# Design review: a minibinder for Halothermothrix orenii amidohydrolase 2

The target is amidohydrolase 2 from Halothermothrix orenii, possibly a single domain of it. Its site is made of helices and loops, with a hydrophobic patch bordered by polar and charged side chains.

Target sequence: MVFFSAVRRSTPERIIRDMKLNNISKSVVLQLNTPECDSSEDIAEVIPKYDELITFGNIHPYDRELSLKIERNLNFGVKGWKIAPHVIDIDIDDAKTIQLLKLLAQTKLPIISCSGLAFPENRIKKLPGKIRKNLETQNINKFYKVLKEIPNVPFIFAHAGMYQTKELVKLMKLYPNTYVEISTQPPAKIRLLLDEIGSERILYGTDYPAFNHSFSIVSVLRATKDETERKNIFYNNAKKLLKI

Starting binder, 68 residues: MRKQVAIIEDDEEFKKLSKEEAKEKAKELIEEAKKQGADNVTVMIDLGDGIILASYDAEDDLITIIEL

The predicted pose of the binder on its target:
């Protein structure tokens, strides 16, 4: 199974080795936070020991100690915040999620969320109701309420909104302090983003270790031959956003 | 020295493949990359209404395939 392989390859030393093979100088390590396992603070404590690695905090919206955990993650040196609605099975616009996002926005650090439908709508309609509800937790249409509540913090949409990239473009045109991360996405979607929103809000990502670093490199290089666009996607935008 | 290969097949001819044909094509691409010395391979075949994603790492010696 891919996840077994990914877990064994995800040690800090393995991540850094693969980064060097691909000339990657910094990587943001994003962790899953499930009801069964919350390792996010352990990772946030360890990762800053490596100059090549940056971590984002990941706090569950229903945690009873939100302010304490936010403070502890800041003391560990996190550079942003991660939320994954489908992993925690909670709508991105849930009242508790909005409450958390407002607290996170006060830190003035970027927030990244998984975004969009993982499958085309015609396939989703054929799935069992629980699975459909889970996939809908990060439907692009739910982010309008989120962005109205936290308009002044940089907000990052992972995976180009999956099968909802066109909906994401419409949203990003309304909210200029938003960014899109392009891991797992083909050249045509990167080209669409470049054409519709320009290169200054697009971030390179790999979803390593599930995908090798070369995949997203190849995808960007096929999407554009413009050196300014490439430098923005591969380096400039992340450097400015993360102040590194 | 580890060698990584990424293959993206998104031309219109690939949109005519069945899911099973695309899985076989992805395996063929991985095997050819291994023959050329690749230690880590990621293949995407874009069917238009779905994606076949295949990966291989020599350290695991395992090909995995996911439908998206």
């Amino acid at each position: 199974m891919v996840f077994f392989s990914a877990v064994r390859r995800s040690t800090p030393e393995r991540i850094i080795r693969d980064m060097k093979l691909n000339n990657i100088s910094k990587s943001v390590v994003l962790q899953l936070n499930t009801p069964e396992c919350d390792s996010s603070e352990d990772i946030a404590e360890v990762i800053p020991k490596y100059d090549e690695l940056i971590t984002f905090g990941n706090i569950h919206p229903y945690d009873r100690e939100l302010s304490l955990k936010i403070e502890r993650n800041l003391n560990f040196g996190v550079k942003g915040w991660k939320i994954a609605p489908h992993v925690i099975d909670i709508d991105i616009d849930d009242a508790k999620t909005i409450q958390l996002l407002k607290l996170l926005a006060q830190t003035k650090l970027p927030i990244i969320s998984c975004s969009g439908l993982a499958f085309p709508e015609n396939r989703i309609k054929k799935l069992p109701g629980k699975i459909r509800k889970n996939l809908e937790t990060q439907n692009i249409n739910k982010f309008y309420k989120v962005l109205k509540e936290i308009p002044n913090v940089p907000f990052i949409f992972a995976h180009a909104g999956m099968y909802q990239t066109k909906e994401l473009v419409k949203l990003m045109k309304l909210y200029p302090n938003t960014y899109v991360e392009i891991s797992t996405q083909p050249p045509a979607k990167i080209r669409l983003l470049l054409d519709e929103i320009g290169s200054e809000r697009i971030l390179y990502g790999t979803d390593y270790p599930a995908f090798n670093h070369s995949f997203s490199i190849v995808s960007v290089l096929r999407a554009t031959k413009d050196e300014t666009e490439r430098k923005n996607i591969f380096y400039n935008n992340a450097k400015k956003l993360l102040k590194i | 020295m580890r060698k990584q290969v990424a293959i993206i097949e998104d031309d219109e001819e690939f949109k005519k493949l069945s899911k099973e044909e695309a899985k076989e094509k992805a395996k063929e691409l991985i095997e050819e990359a291994k023959k050329q010395g690749a230690d880590n391979v990621t293949v995407m075949i874009d069917l238009g209404d779905g994606i076949i994603l295949a990966s291989y790492d020599a350290e695991d010696d395992l090909i995995t395939i996911i439908e998206l």

All structures and binding effects described here are computed predictions, not measurements. Each variant is made from the baseline, the best design so far, and compared with it. Mutations always refer to the binder.

## The binder's sheet and its neighboring loops

The predicted verdict on Q4K is reduced binding. In the baseline, binder Q4 on strand 1 hydrogen-bonds to target D18, N22 and S214, while the variant has no reliable placement on the target. Lysine might seem a good partner for the aspartate, but it is longer than glutamine and its charged tip cannot accept hydrogen bonds, which may disrupt this network.

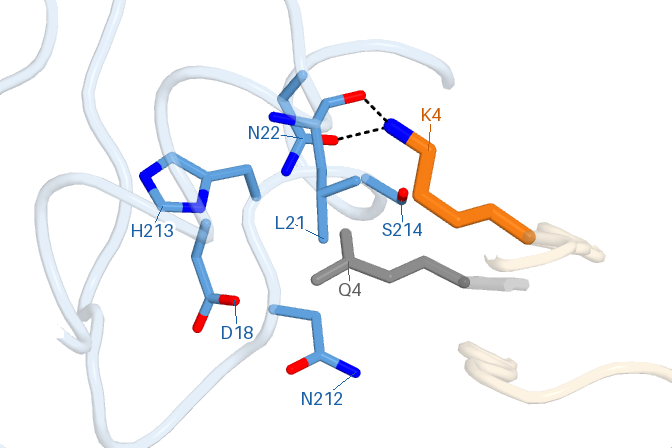
Q4K near target D18, N22 and S214, with the old side chain gray, the new one orange and target residues blue. Each close-up shows one of several predicted models, with close polar atoms joined by dashes; some don't hold up in repeat predictions, and the text doesn't count them.

Basically, I8L/T64G pushes predicted binding downward. Binder I8 on strand 1 rests against target P187, F215 and S219, whereas T64 on strand 4 has no lasting target contact. The variant's position is uncertain. Altered branching could spoil the fit, or glycine could loosen the sheet, and the two effects cannot be separated.

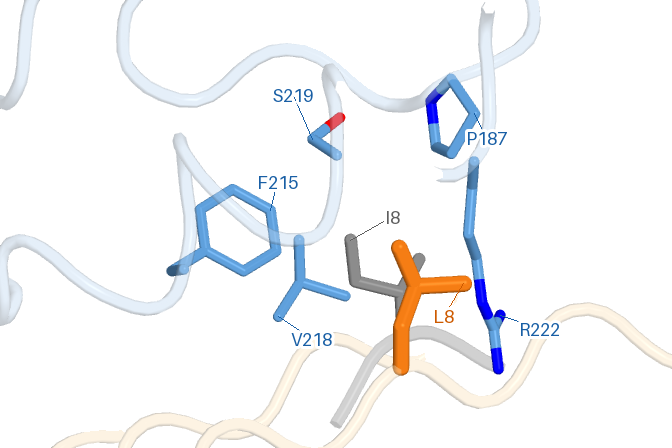
I8L beside target P187, F215 and S219.

The V41N variant is expected to bind the target worse. Binder V41 on strand 2 only grazes target N212, and the variant yields no dependable complex, so contacts explain little. Asparagine favors strands less than valine does and may unsettle the fold.

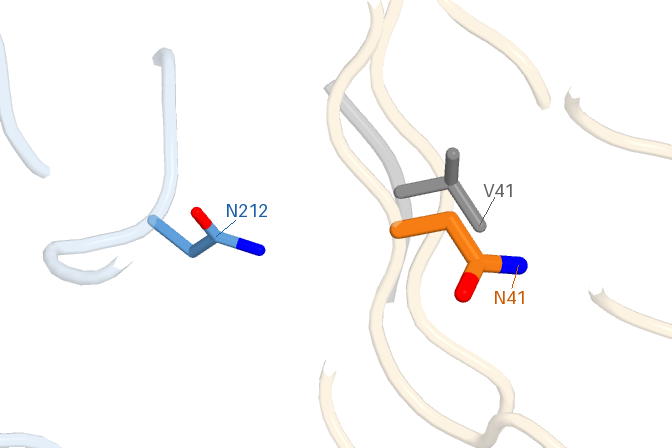
V41N beside target N212.

As for T42L/S55L, the binder ends up with weaker modelled binding. Binder T42 on strand 2 lies against target F211 and F215 and hydrogen-bonds to N212, while binder S55 on strand 3 has no consistent target partner. No trustworthy arrangement emerges for the variant. Losing the threonine hydroxyl is a plausible cost, as is added bulk at either position.

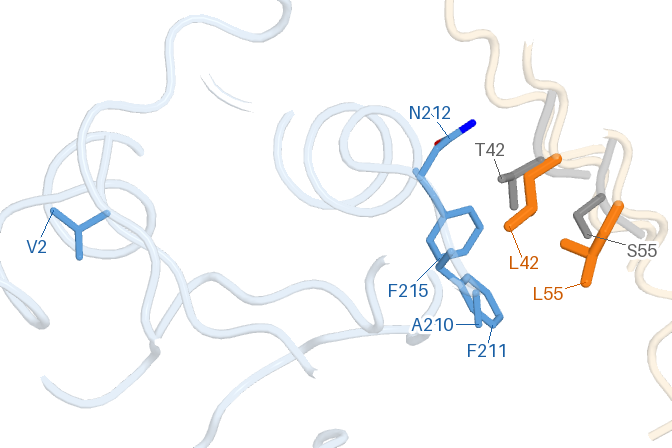
T42L/S55L near target F211, N212 and F215.

In the computational screen, I45V/E59D is predicted to leave binding about unchanged. Binder I45 on strand 2 makes no persistent target contact, and loop residue E59 forms salt bridges with target R14 and R17. Aspartate keeps the charge with less reach, but the variant's placement is too uncertain to show whether the bridges survive. The starting design remains the baseline.

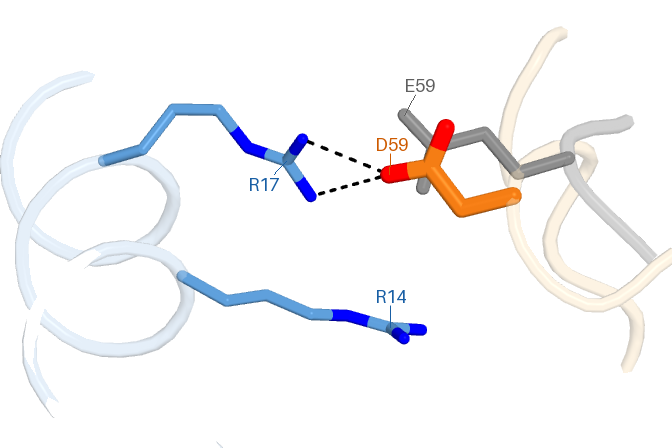
E59D near target R14 and R17.

For N40S, the computed verdict is improved binding. On binder strand 2, serine hydrogen-bonds to target N212, as asparagine does. Binder L53 gains contact with target F215, while binder T42 gives up a hydrogen bond to N212. The shorter side chain may let the sheet settle better on the hydrophobic patch. N40S is carried forward.

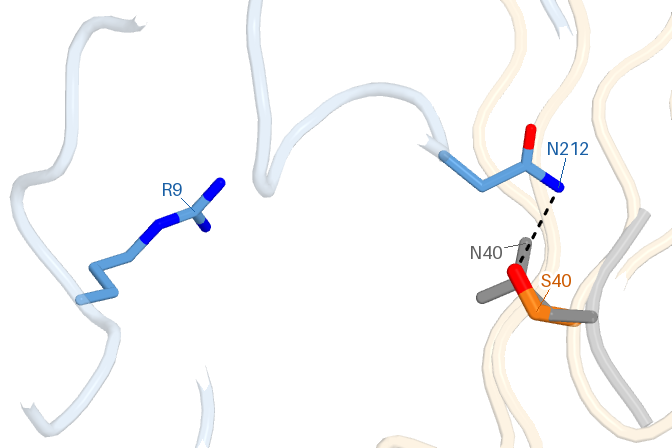
N40S with target R9 and N212.

## The target loops around M162 and T184

In essence, L68N moves predicted binding neither up nor down. Binder L68, at the end of strand 4, touches target M162 and uses its backbone to hydrogen-bond to target R123 and Y163. Asparagine loses the M162 contact but keeps the backbone bonds, which may be why it is tolerated. The baseline keeps leucine.

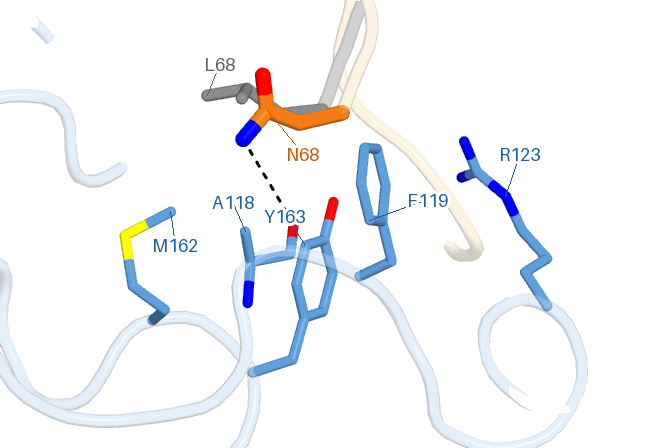
L68N near target R123, M162 and Y163.

Think of I51Y as a predicted upgrade to binding. Binder I51 on strand 3 leans on target P186. Tyrosine preserves that contact and adds hydrogen bonds to target Q185 and the backbone of T184, so a ring with a polar tip appears to suit this mixed surface. Binder L53 and S55 also gain contacts with target T184 and F211, respectively. I51Y joins the baseline.

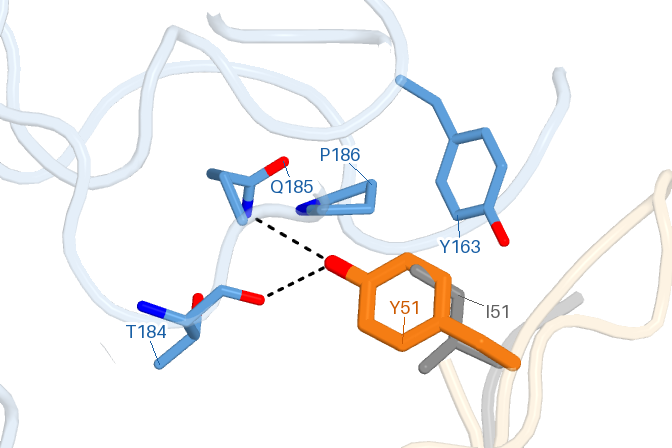
I51Y beside target T184, Q185 and P186.

The L68F variant binds the target better, according to the prediction. Like leucine, phenylalanine contacts target M162 and makes a backbone hydrogen bond to Y163, but it also reaches target T184. The broader ring may cover these loops more fully. A like-charge approach between binder R2 and target R14 also disappears. L68F is kept.

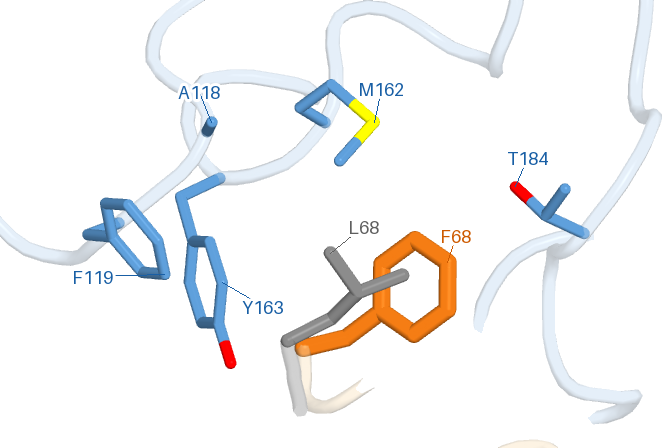
L68F beside target M162, Y163 and T184.

## The hydrophobic patch and its borders

With D10N/L53V, the binder ends up binding worse in the model. Binder loop residue D10 trades its salt bridge with target R222 for a hydrogen bond. On strand 3, binder L53 spans target T184, F211 and F215, whereas valine reaches only F211. Binder S55 and I66 lose contact with F211, although F68 gains it. Lost charge pairing, thinner packing or both could be responsible.

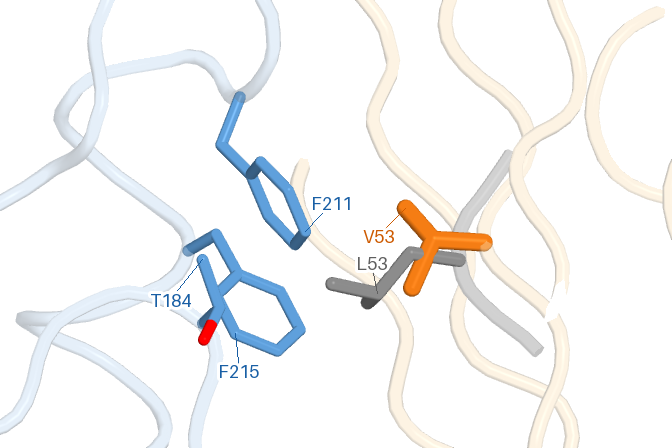
L53V near target T184, F211 and F215.

The screen predicts that V5A/I8M weakens binding greatly. Both mutations lie on strand 1. Alanine retains the backbone hydrogen bond to target N212. Methionine touches the same target residues as isoleucine (P187, F215, V218, S219 and R222), but its backbone no longer bonds to R222. That alone seems little for so large a drop, and removing two beta-branched residues may also destabilize the strand.

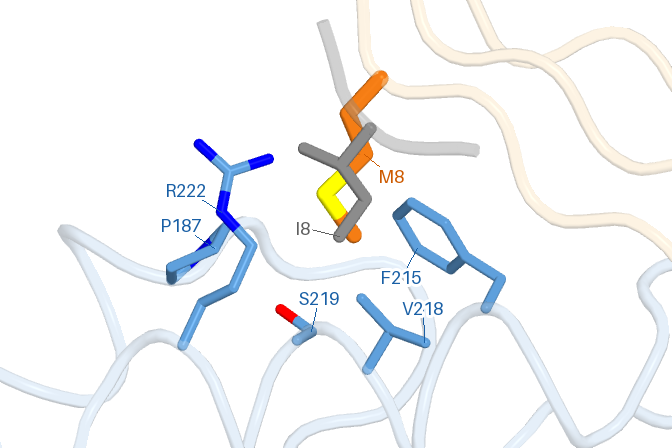
I8M among target P187, F215, V218, S219 and R222.

The verdict on K19F/I66F is improved predicted binding. Binder K19 on helix 2 has no stable target contact in the baseline, whereas F19 lies against target R123. On strand 4, binder F66 meets target F211, as isoleucine does. An aromatic ring could suit both the arginine and the phenylalanine, but neither mutation is tested alone. Both are carried forward, although binder Y51 and F68 lose their respective contacts with target P186 and T184.

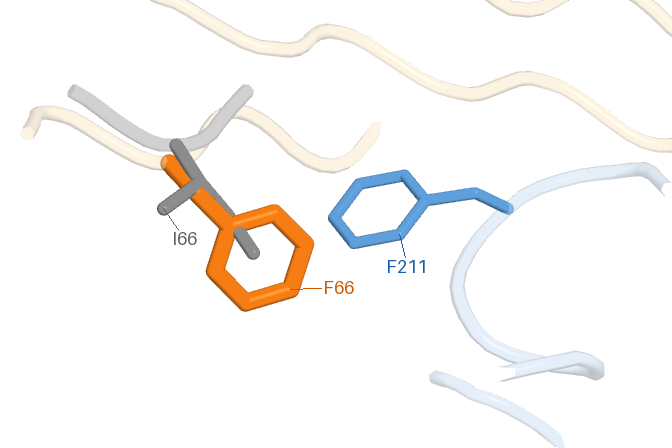
I66F beside target F211.

Basically, L62V leaves computed binding where it is. Neither side chain at this binder loop position engages the target consistently, and leucine stays.

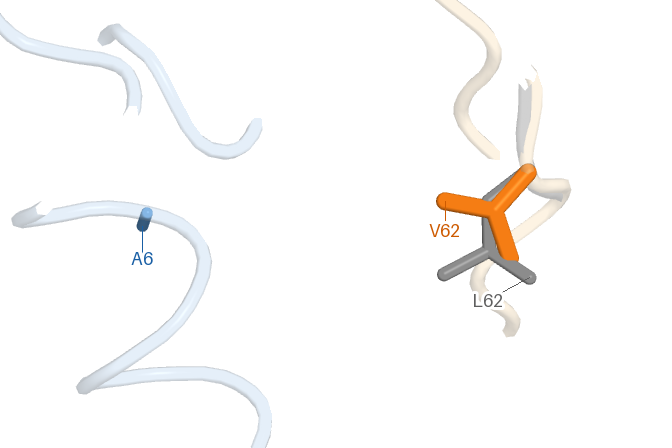
L62V with target A6.

Think of A6L as a large downgrade to predicted binding. Binder A6 on strand 1 sits against target S214, F215 and V218, and with leucine the binder cannot be placed reliably. The likely reason is that a space suited to a methyl group cannot hold the larger side chain.

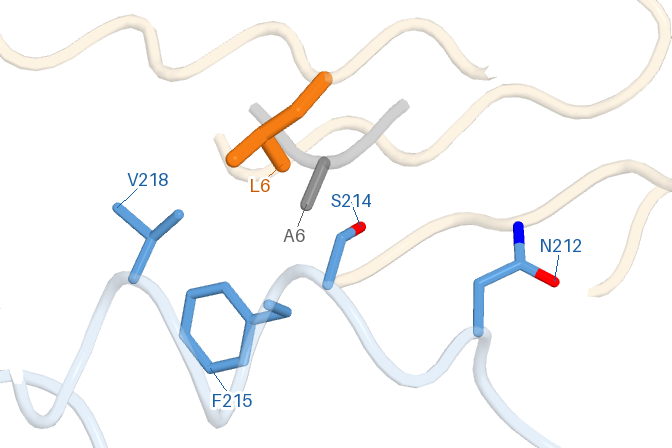
A6L near target S214, F215 and V218.

## The polar flank and the surface around S214

The T64E variant is expected to bind the target about equally well. Binder T64 has no regular target partner, and glutamate only brushes target S5 and R9, while binder D60 gains contact with R9. These peripheral contacts seem to add little, and the mutation is not kept.

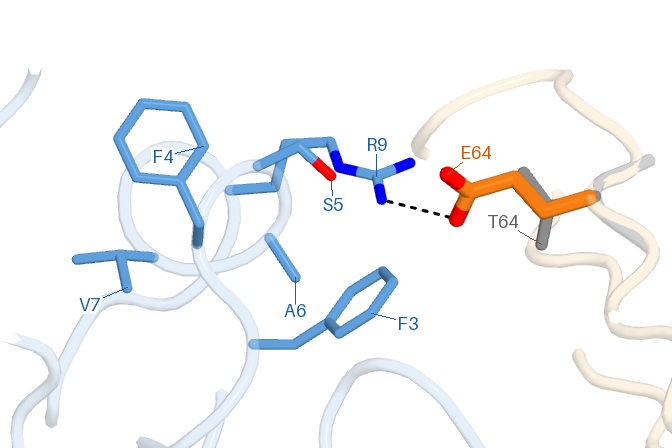
T64E near target S5 and R9.

As for Q4E/D49E, the binder ends up with stronger predicted binding. Binder E4 keeps glutamine's hydrogen bonds to target N22 and S214, adds one to the S214 backbone, and touches L21 and N212. These gains may offset its closeness to the like-charged target D18. Binder loop residue D49 only skims target P120, R123 and Y163, whereas E49 makes a backbone hydrogen bond to R123. Elsewhere, binder T42 regains a hydrogen bond to target N212, and binder R2 loses contact with target L21. Both mutations enter the baseline, with their separate contributions unknown.

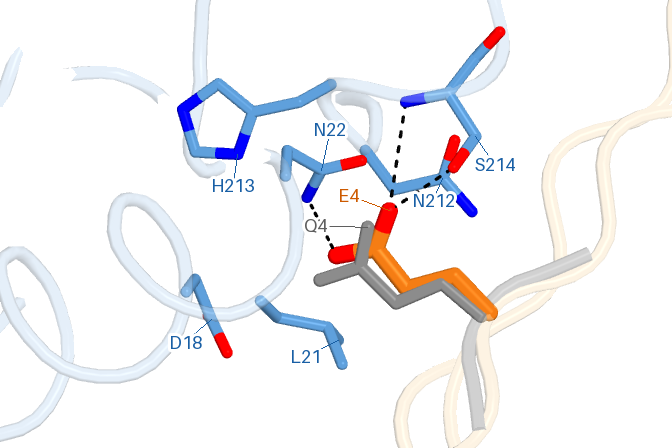
Q4E among target D18, L21, N22, N212 and S214.

Screened again on this baseline, L62V is predicted to leave binding essentially unchanged. Leucine and valine both still lack a lasting target contact, so leucine remains.

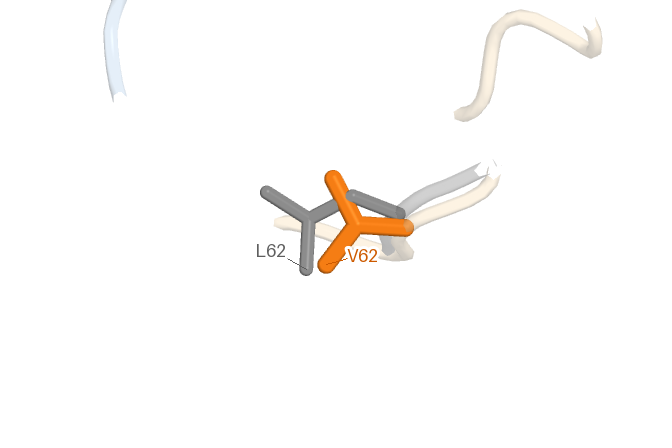
L62V, with no target residue close enough to be drawn.

The modelled verdict on A6T is reduced binding. Threonine keeps alanine's packing against target F215 and V218 and forms hydrogen bonds to S214 and the F215 backbone. Binder Y51 regains contact with target P186, and binder D57 gains a salt bridge with target R9. These additions do not explain the loss, but crowding would fit both this result and A6L. Alanine stays.

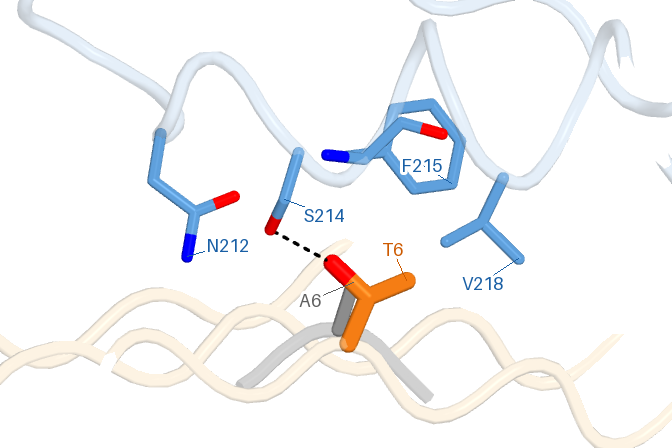
A6T beside target S214, F215 and V218.

## The whole interface

The best design carries Q4E/K19F/N40S/D49E/I51Y/I66F/L68F. It is predicted to bind far better than the starting design, and its interface is modelled with confidence.

Final sequence: MRKEVAIIEDDEEFKKLSFEEAKEKAKELIEEAKKQGADSVTVMIDLGEGYILASYDAEDDLITIFEF

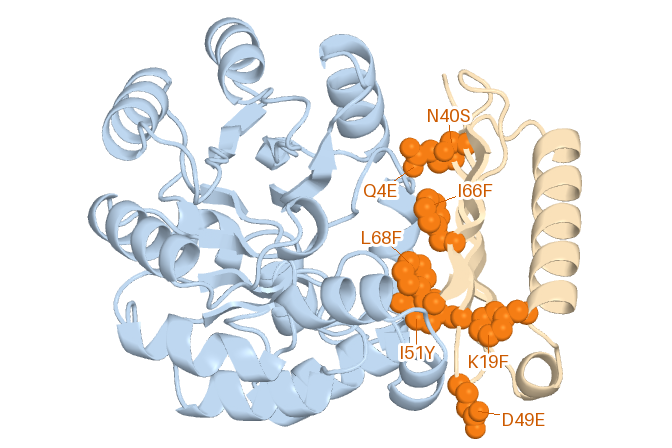
The final complex, with the target pale blue, the binder pale orange and side chains that differ from the start as orange spheres.

The predictions favor a binder sheet that covers target F211 and F215, using binder A6, I8, T42, M44, L53 and F66. Position 6 should stay small, since leucine and threonine both lower predicted binding. Binder V41 is worth keeping despite its minimal contact. So are V5, I8, T42, L53 and the D10 salt bridge to target R222, although the evidence for these comes only from paired mutations.

Around that center, the predictions favor a small hydrogen-bonding serine at binder position 40 facing target N212, tyrosine at 51 reaching target T184 and Q185, and phenylalanine at 68 beside target M162. Each is supported by a single mutation, while binder F19 with F66, and E4 with E49, are supported only as pairs. Position 4 appears to need a hydrogen-bond acceptor for target N22 and S214. Lysine is best avoided there, however inviting the nearby target D18 looks.